# Designing a minibinder against a DUF370 protein

The target was a DUF370 domain-containing protein from Bacillaceae.

Target sequence: MYLHIGEDIIVKTDEVIAILDKNLLNSSPIMEEFLQERAEVTQNLAKSSIKSIIITNAIVYYSPLASATLKRRSLQRTILINE

Starting binder: QKYGFAFIEEMEVLKEEGNRRVFKVPVTINAKNLNIATDVIVDLRRSEDGKSYEVTIEREDGRRVSYTIPGKSSAFAALMALALAELIEKLLKQ

Predicted structure:
Amino acid sequence: MYLHIGEDIIVKTDEVIAILDKNLLNSSPIMEEFLQERAEVTQNLAKSSIKSIIITNAIVYYSPLASATLKRRSLQRTILINE
Amino acid sequence: QKYGFAFIEEMEVLKEEGNRRVFKVPVTINAKNLNIATDVIVDLRRSEDGKSYEVTIEREDGRRVSYTIPGKSSAFAALMALALAELIEKLLKQ
């Protein structure tokens, strides 16, 4: 299964570890340290503001989509198959 | 190894003592296209050699699951433990 995370980028959901809200960037020293350690494997998809961070096994994505938007997308079923 | 994944919007530090850190994490866990919102306690202990963490996740109902996660990063250890589907599978079977 795939999840669209912005800029026409999709990720396999079974490779996703966590999706973080942007508010954790400034409020959790442990997360800040983790993200700094991963800077070499980070891909920024946001052109203006980062709203969420997607942590996968290999790459960290900065996404312009809010975590609530990604949450809704993760629940969407493939209704078009039955239409 | 089966994975769910977690949505995390906040965390509260309950304890930081040497090799141990304890957090309260309101988490939404996605598994098998279901989202389950719950508060968990994440208890991290760094191993004596510093190369791994023992991570215990406790639900409000007292159920616990533990993992050993290799690596030096406590944040990575917490995220990996939350993404492991075993706790999620038990929640879905309730």

All structures and binding effects here were computed, not measured, and experiments might disagree.

## The first strand and the helix

The first variant made the binder edits F5I and V13L. F5, on strand 1, lay against target T13, V16, I17 and I19, while the binder's V13, on strand 2, had no lasting contact. The pair made predicted binding weaker, so the starting design remained the best so far. I5 no longer reached target I17, suggesting that the smaller side chain covered this hydrophobic patch less fully.

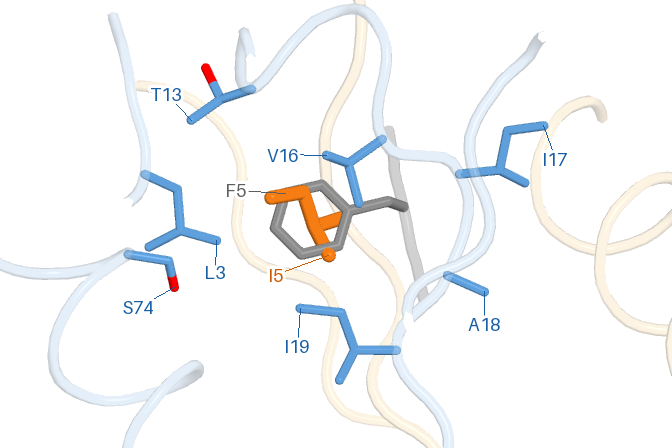
F5I, with the old side chain gray, the new one orange, and target residues including V16, I17 and I19 blue. In every panel, a dashed line is a polar contact in that particular model; the text goes by what most predictions agree on, which may be fewer bonds.

F5M came with F7Q, which replaced a strand 1 ring resting on target I19, L70 and K71. For this variant, computed affinity declined sharply. The binder could not be placed reliably, but polar glutamine was plausibly a poor substitute on that largely nonpolar surface.

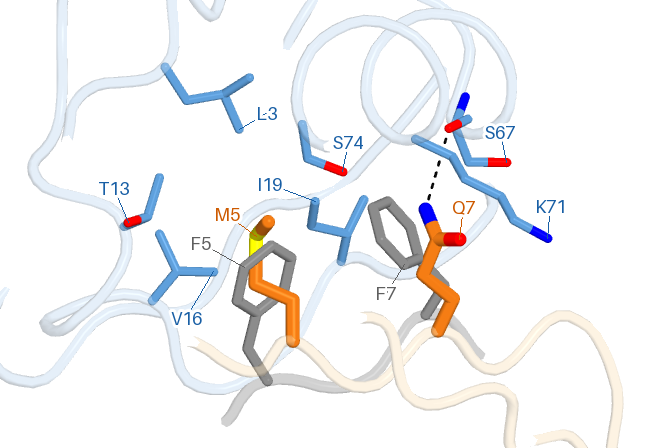
F5M and F7Q near target V16, I19 and K71.

F5I returned alongside F76M, at a helix position touching target F34 and R38. This variant was expected to bind more weakly than the starting design. I5 again missed target I17, and M76 kept only target F34. Removing either ring could have reduced packing.

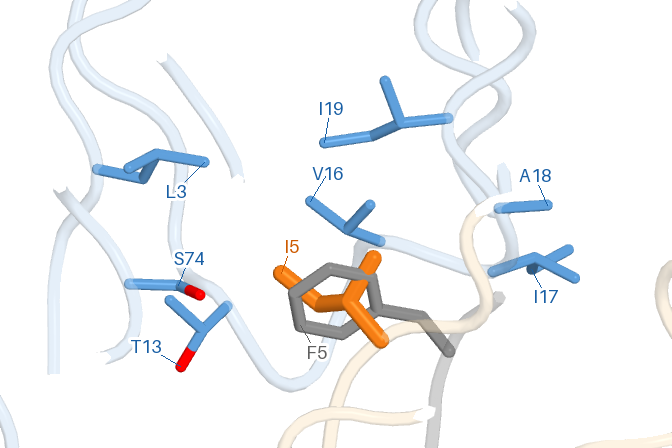
F5I beside target T13, V16, I17 and I19.

E9N changed a loop glutamate that hydrogen-bonded to target S67 and sat near the like-charged target D21; L79E changed a helix leucine touching target M31 and I55. By prediction, the edits likely diminished binding. N9 kept its partners without the repulsion, but E79 had no stable contact and the binder shifted. The cost of putting a charge among hydrophobic residues probably outweighed any relief.

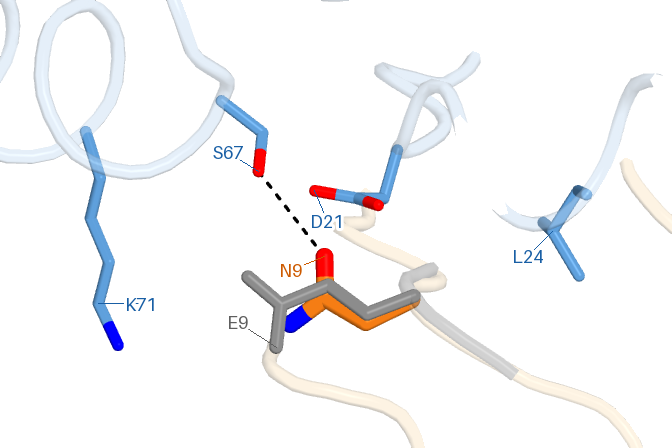
E9N near target D21 and S67.

F7W enlarged the ring facing target I19, L70 and K71, and F23N replaced a strand 3 ring touching target I30. Together they made modelled binding much weaker. No dependable bound arrangement emerged, so crowding by tryptophan remained only a guess.

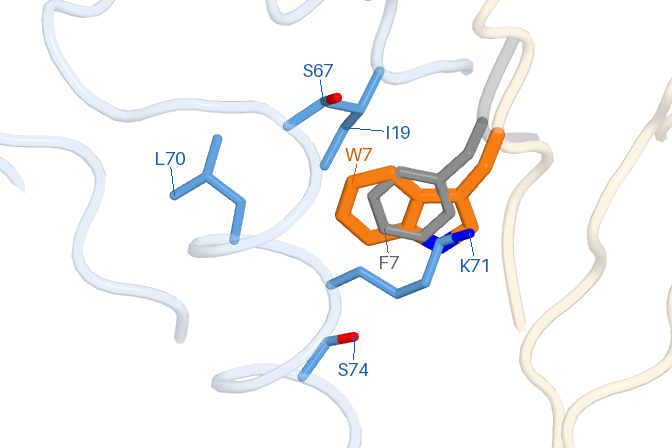
F7W among target I19, L70 and K71.

The next variant combined A6Y, F7L and F76R. A6 paired its backbone with target I17 and I19, while the two rings met the patches around target L70 and F34, respectively. Predicted affinity fell steeply, and the binder's position became uncertain. Tyrosine may have obstructed strand pairing, although losing both rings could also explain the result.

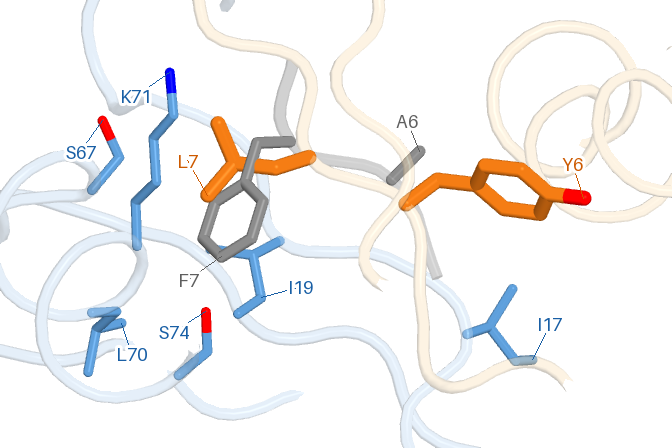
F7L and A6Y near target I17, I19 and L70.

F7Y added a hydroxyl to the ring beside target L70, and N35V altered a strand 4 residue touching target L75. One would have expected looser binding than with the starting design. Both residues kept their contacts, and Y7 added hydrogen bonds to target S74 and the backbone of target L70. However, the helix lost packing at binder L79 and A83, which the new bonds perhaps could not repay.

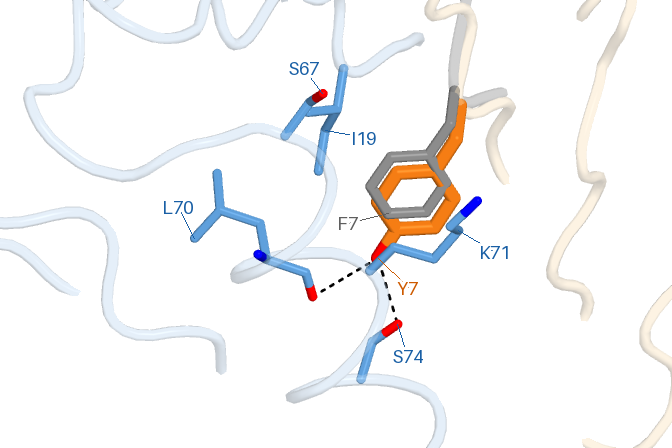
F7Y beside target I19, L70, K71 and S74.

F7Y was then joined by F5K, at the patch around target V16, and A75S, where a helix alanine nestled against target I30, M31 and F34. The calculations indicated that this likely diminished binding greatly. They gave no trustworthy complex; added polarity at several hydrophobic sites was a possible cause.

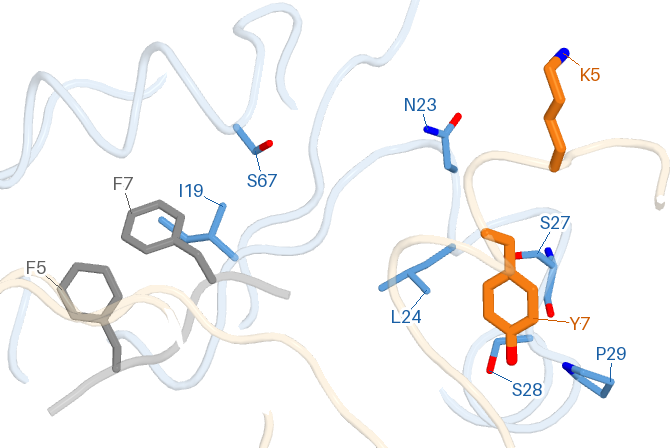
F7Y and F5K, laid onto the earlier design's pose, with target I19, N23, L24 and S67.

## The loops and the rim

Q1S changed the binder's first residue, which had no persistent contact, and N35H changed the neighbour of target L75. These edits made predicted binding little different, and the starting design was retained. S1 formed backbone hydrogen bonds with target D14 and V16, and H35 still met target L75. The binder shifted and lost contacts elsewhere, perhaps cancelling the gain.

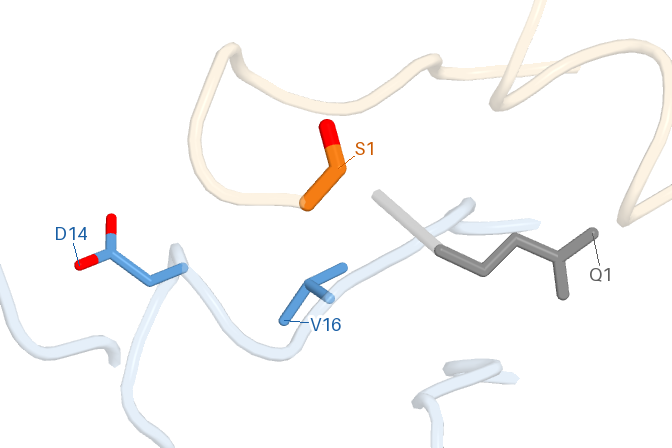
Q1S near target D14 and V16, with the old binder laid onto the new pose.

F5I and N35F, facing target V16 and L75 respectively, came with S73M, at a loop serine that grazed target F34 and E37. For this variant, modelled affinity declined. In a shifted complex, I5 met target V16, A18 and I19, F35 stayed on target L75, and M73 merely brushed target E33. The larger rim residues apparently found little extra surface to bury.

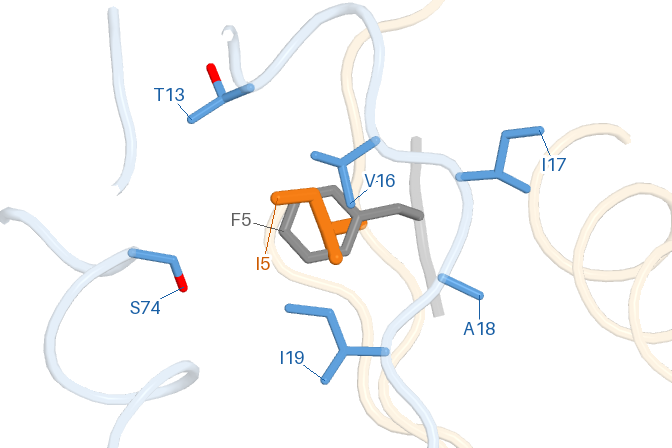
F5I with target V16, A18 and I19.

E10R altered a loop residue skimming target L24, F76I replaced the ring on target F34 and R38, and A83Q replaced a helix alanine on target I17. The variant was expected to hold the target less tightly than the starting design. R10 remained peripheral, I76 moved to target I30, and Q83 lost its contact. Binder R21, F23 and A75 all lost their packing with target I30, suggesting a poorer fit there.

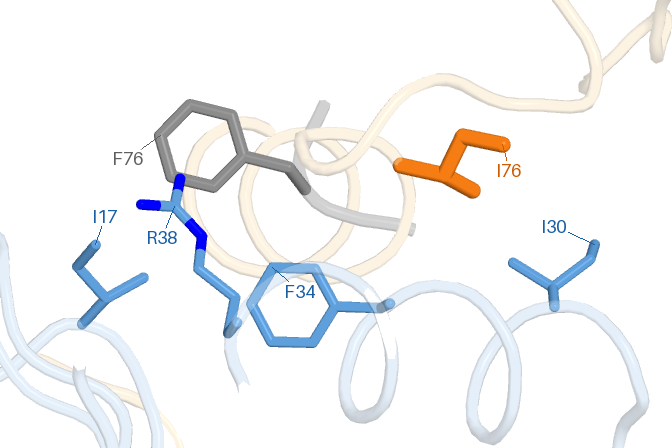
F76I among target I17, I30, F34 and R38.

N35K and S73I revisited the contact with target L75 and the loop near target F34 and E37. According to the model, they likely reduced binding. K35 retained its partner, I73 grazed target E37, and the backbone of binder S74 bonded to that glutamate. Binder A75 lost packing against target I30 and F34, which may have mattered more.

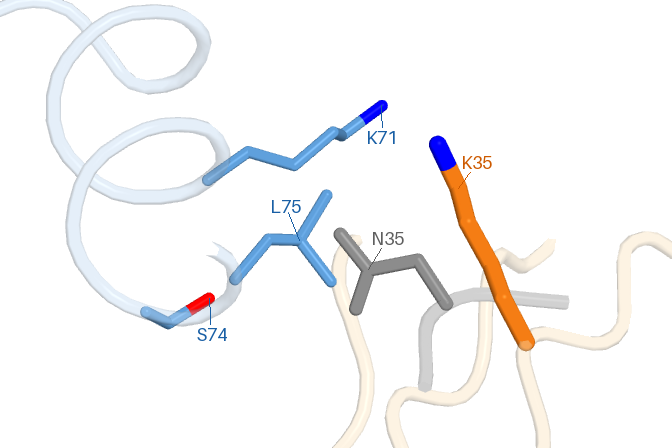
N35K near target K71, S74 and L75.

## The helix face and the adjoining sheet

F23I trimmed the ring on target I30, and A75G removed the methyl group facing target I30, M31 and F34. The pair made predicted binding stronger, and this became the best design so far. Both new residues touched the target only lightly, but binder R21 gained a salt bridge to target E33, and binder N30 bonded to the backbone of target S74. Less bulk may have let the surfaces settle differently, though neither edit was tested alone.

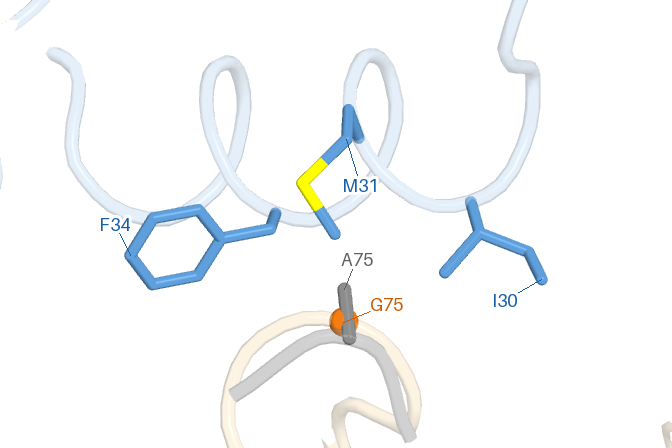
A75G facing target I30, M31 and F34.

On that background, N30H replaced the strand 3 asparagine bonded to target S74, and L79W enlarged the leucine against target M31, F34 and I55. Computed affinity dropped. The binder moved, H30 touched target S74 without hydrogen bonding, and W79 found no steady partner. Histidine may have lacked the bonding geometry, and tryptophan the room.

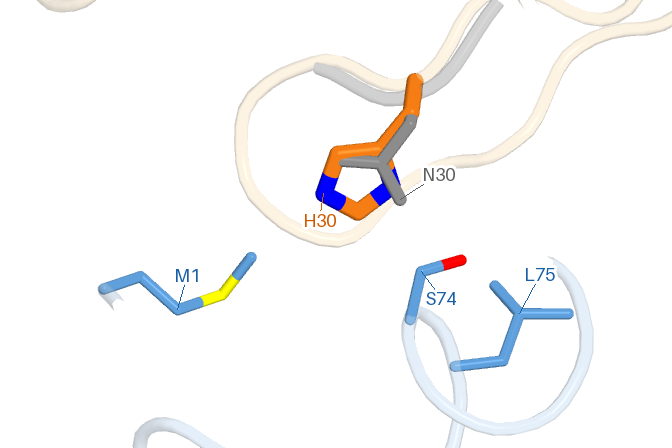
N30H near target M1, S74 and L75.

F5T and F7I removed the rings flanking target I19, while T28W enlarged a strand 3 residue on target K71. Compared with the best design so far, far weaker binding was expected. In the displaced binder, T5 bonded to the backbone of target V16 but lost target T13 and I17, I7 lost target L70 and S74, and W28 stayed on target K71. The added ring seemingly could not replace the packing along strand 1.

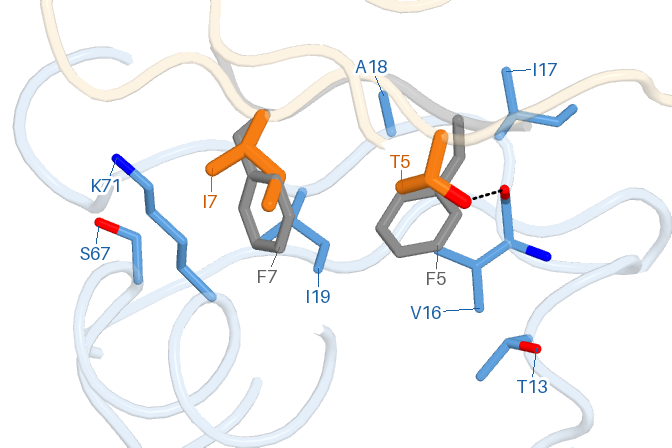
F5T and F7I with target V16, I19 and K71.

F5I, at the ring covering target T13, V16, I17 and I19, was paired with K93S, at a loop position without stable contact. The prediction was that they likely diminished binding. S93 remained unengaged, I5 lost target I17, and the binder shifted. Binder N30 also lost its bond to the backbone of target S74, so the cost may have spread beyond the edited site.

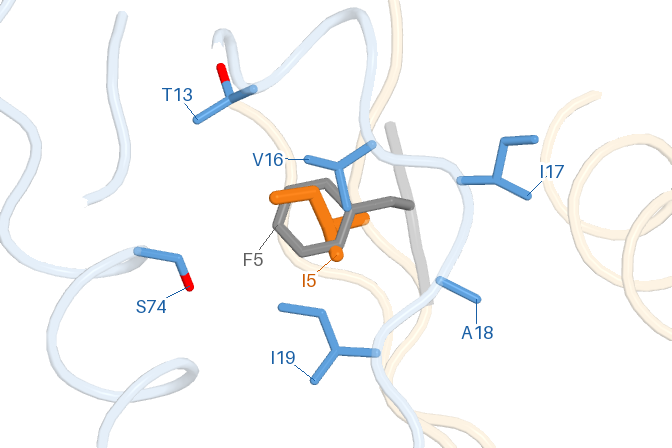
F5I near target T13, V16, I17 and I19.

K2R changed a loop lysine bonded to the target backbone at T13, D14 and V16. With it, R21V replaced the strand 3 partner of target I30 and E33, and F76A replaced the ring on target F34 and R38. Predicted affinity declined substantially. R2 and V21 made only glancing contacts, and A76 met target I30 as the binder moved. Lost hydrogen bonds, charge pairing and helix packing probably all contributed.

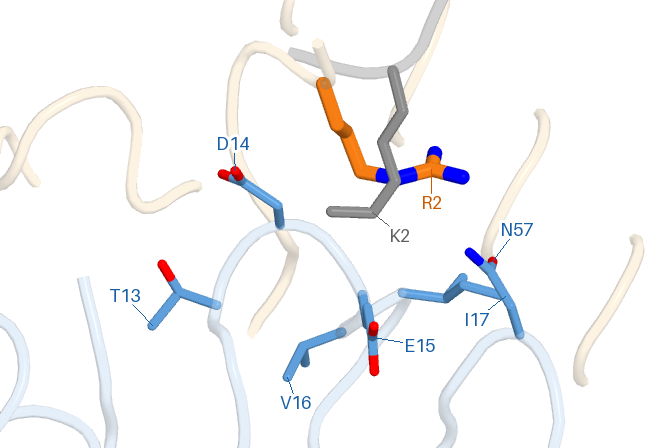
K2R beside target T13, D14, V16 and N57.

F5I, on the patch around target V16, next accompanied the helix edits G75V and M80K. G75 had scarcely reached target I30, M31 and F34, and M80 had rested on target I17. This variant was expected to bind more tightly than the best design so far, and all its edits were carried forward. V75 packed against the residues glycine had skimmed, I5 met target V16, A18 and I19, and K80 brushed target I17 and N57. Valine filling a hydrophobic gap was a plausible explanation, since earlier F5I variants had fared worse, but its effect was not isolated.

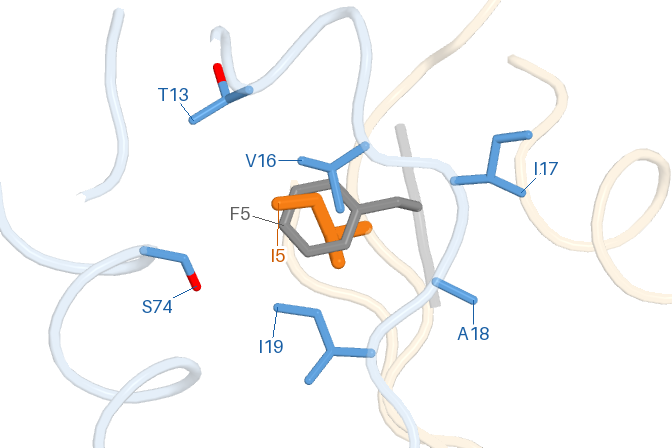
F5I against target V16, A18 and I19.

R64K changed a strand 6 residue with no lasting contact, and F76M replaced a ring that now touched target I17, F34, R38, I55 and N57. From what the model showed, the pair likely enhanced binding, and both edits were kept. K64 stayed unengaged, M76 lay against target F34 and I55, and binder K80 settled onto target I17. The contacts did not clearly explain the gain. Flexible methionine may have suited the remodelled helix, although F76M had earlier appeared in a variant predicted to be weaker.

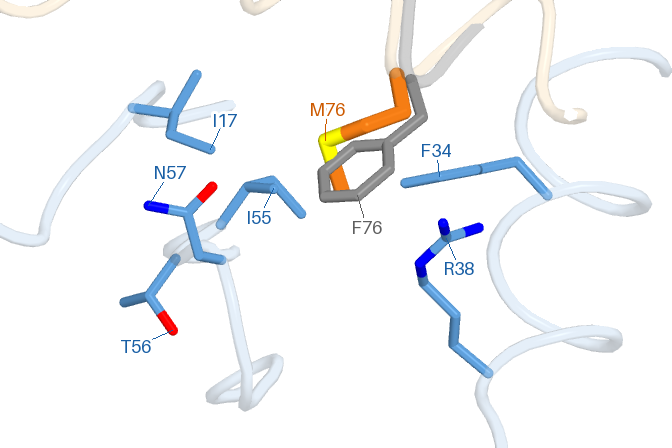
F76M among target I17, F34, R38 and I55.

## The interface as a whole

That variant was the best overall, with a confidently modelled interface and far stronger predicted binding than the start. It carried F5I, F23I, R64K, A75V, F76M and M80K.

Final binder: QKYGIAFIEEMEVLKEEGNRRVIKVPVTINAKNLNIATDVIVDLRRSEDGKSYEVTIEREDGRKVSYTIPGKSSVMAALKALALAELIEKLLKQ

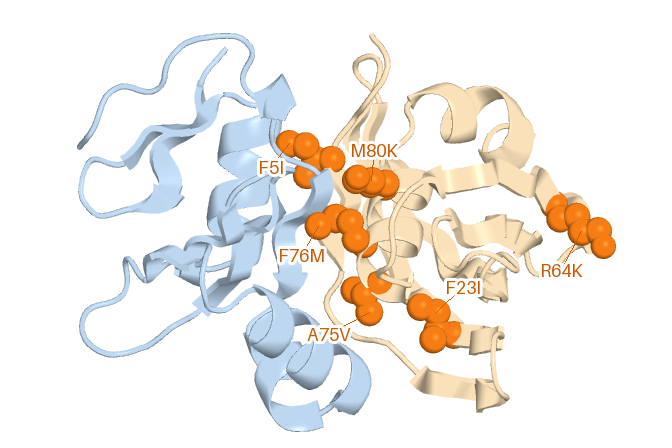
The final complex, with the target pale blue, the binder pale orange, and side chains that differ from the start as orange spheres.

The predictions favored a binder strand whose A6 and I8 paired with the target backbone at I17, I19 and D21. Beside them, they favored phenylalanine at binder position 7 and a hydrophobic residue at 5, where isoleucine succeeded in only one combination. Every variant replacing F7 fared worse, though each carried other edits. At the edges, the favored design kept binder R21 paired with target E33 and binder N30 bonded to target S74.

On the binder's helix, the predictions favored medium-sized nonpolar side chains, V75, M76 and L79, against the surface formed by target I30, F34 and I55, with the small A83 against target I17. They disfavored combinations that put polar residues at binder positions 5, 7 or 83, bulk at 6, charge or alanine at 76, or charge or a large ring at 79. Extra hydrogen bonds generally brought no predicted gain when this hydrophobic packing suffered.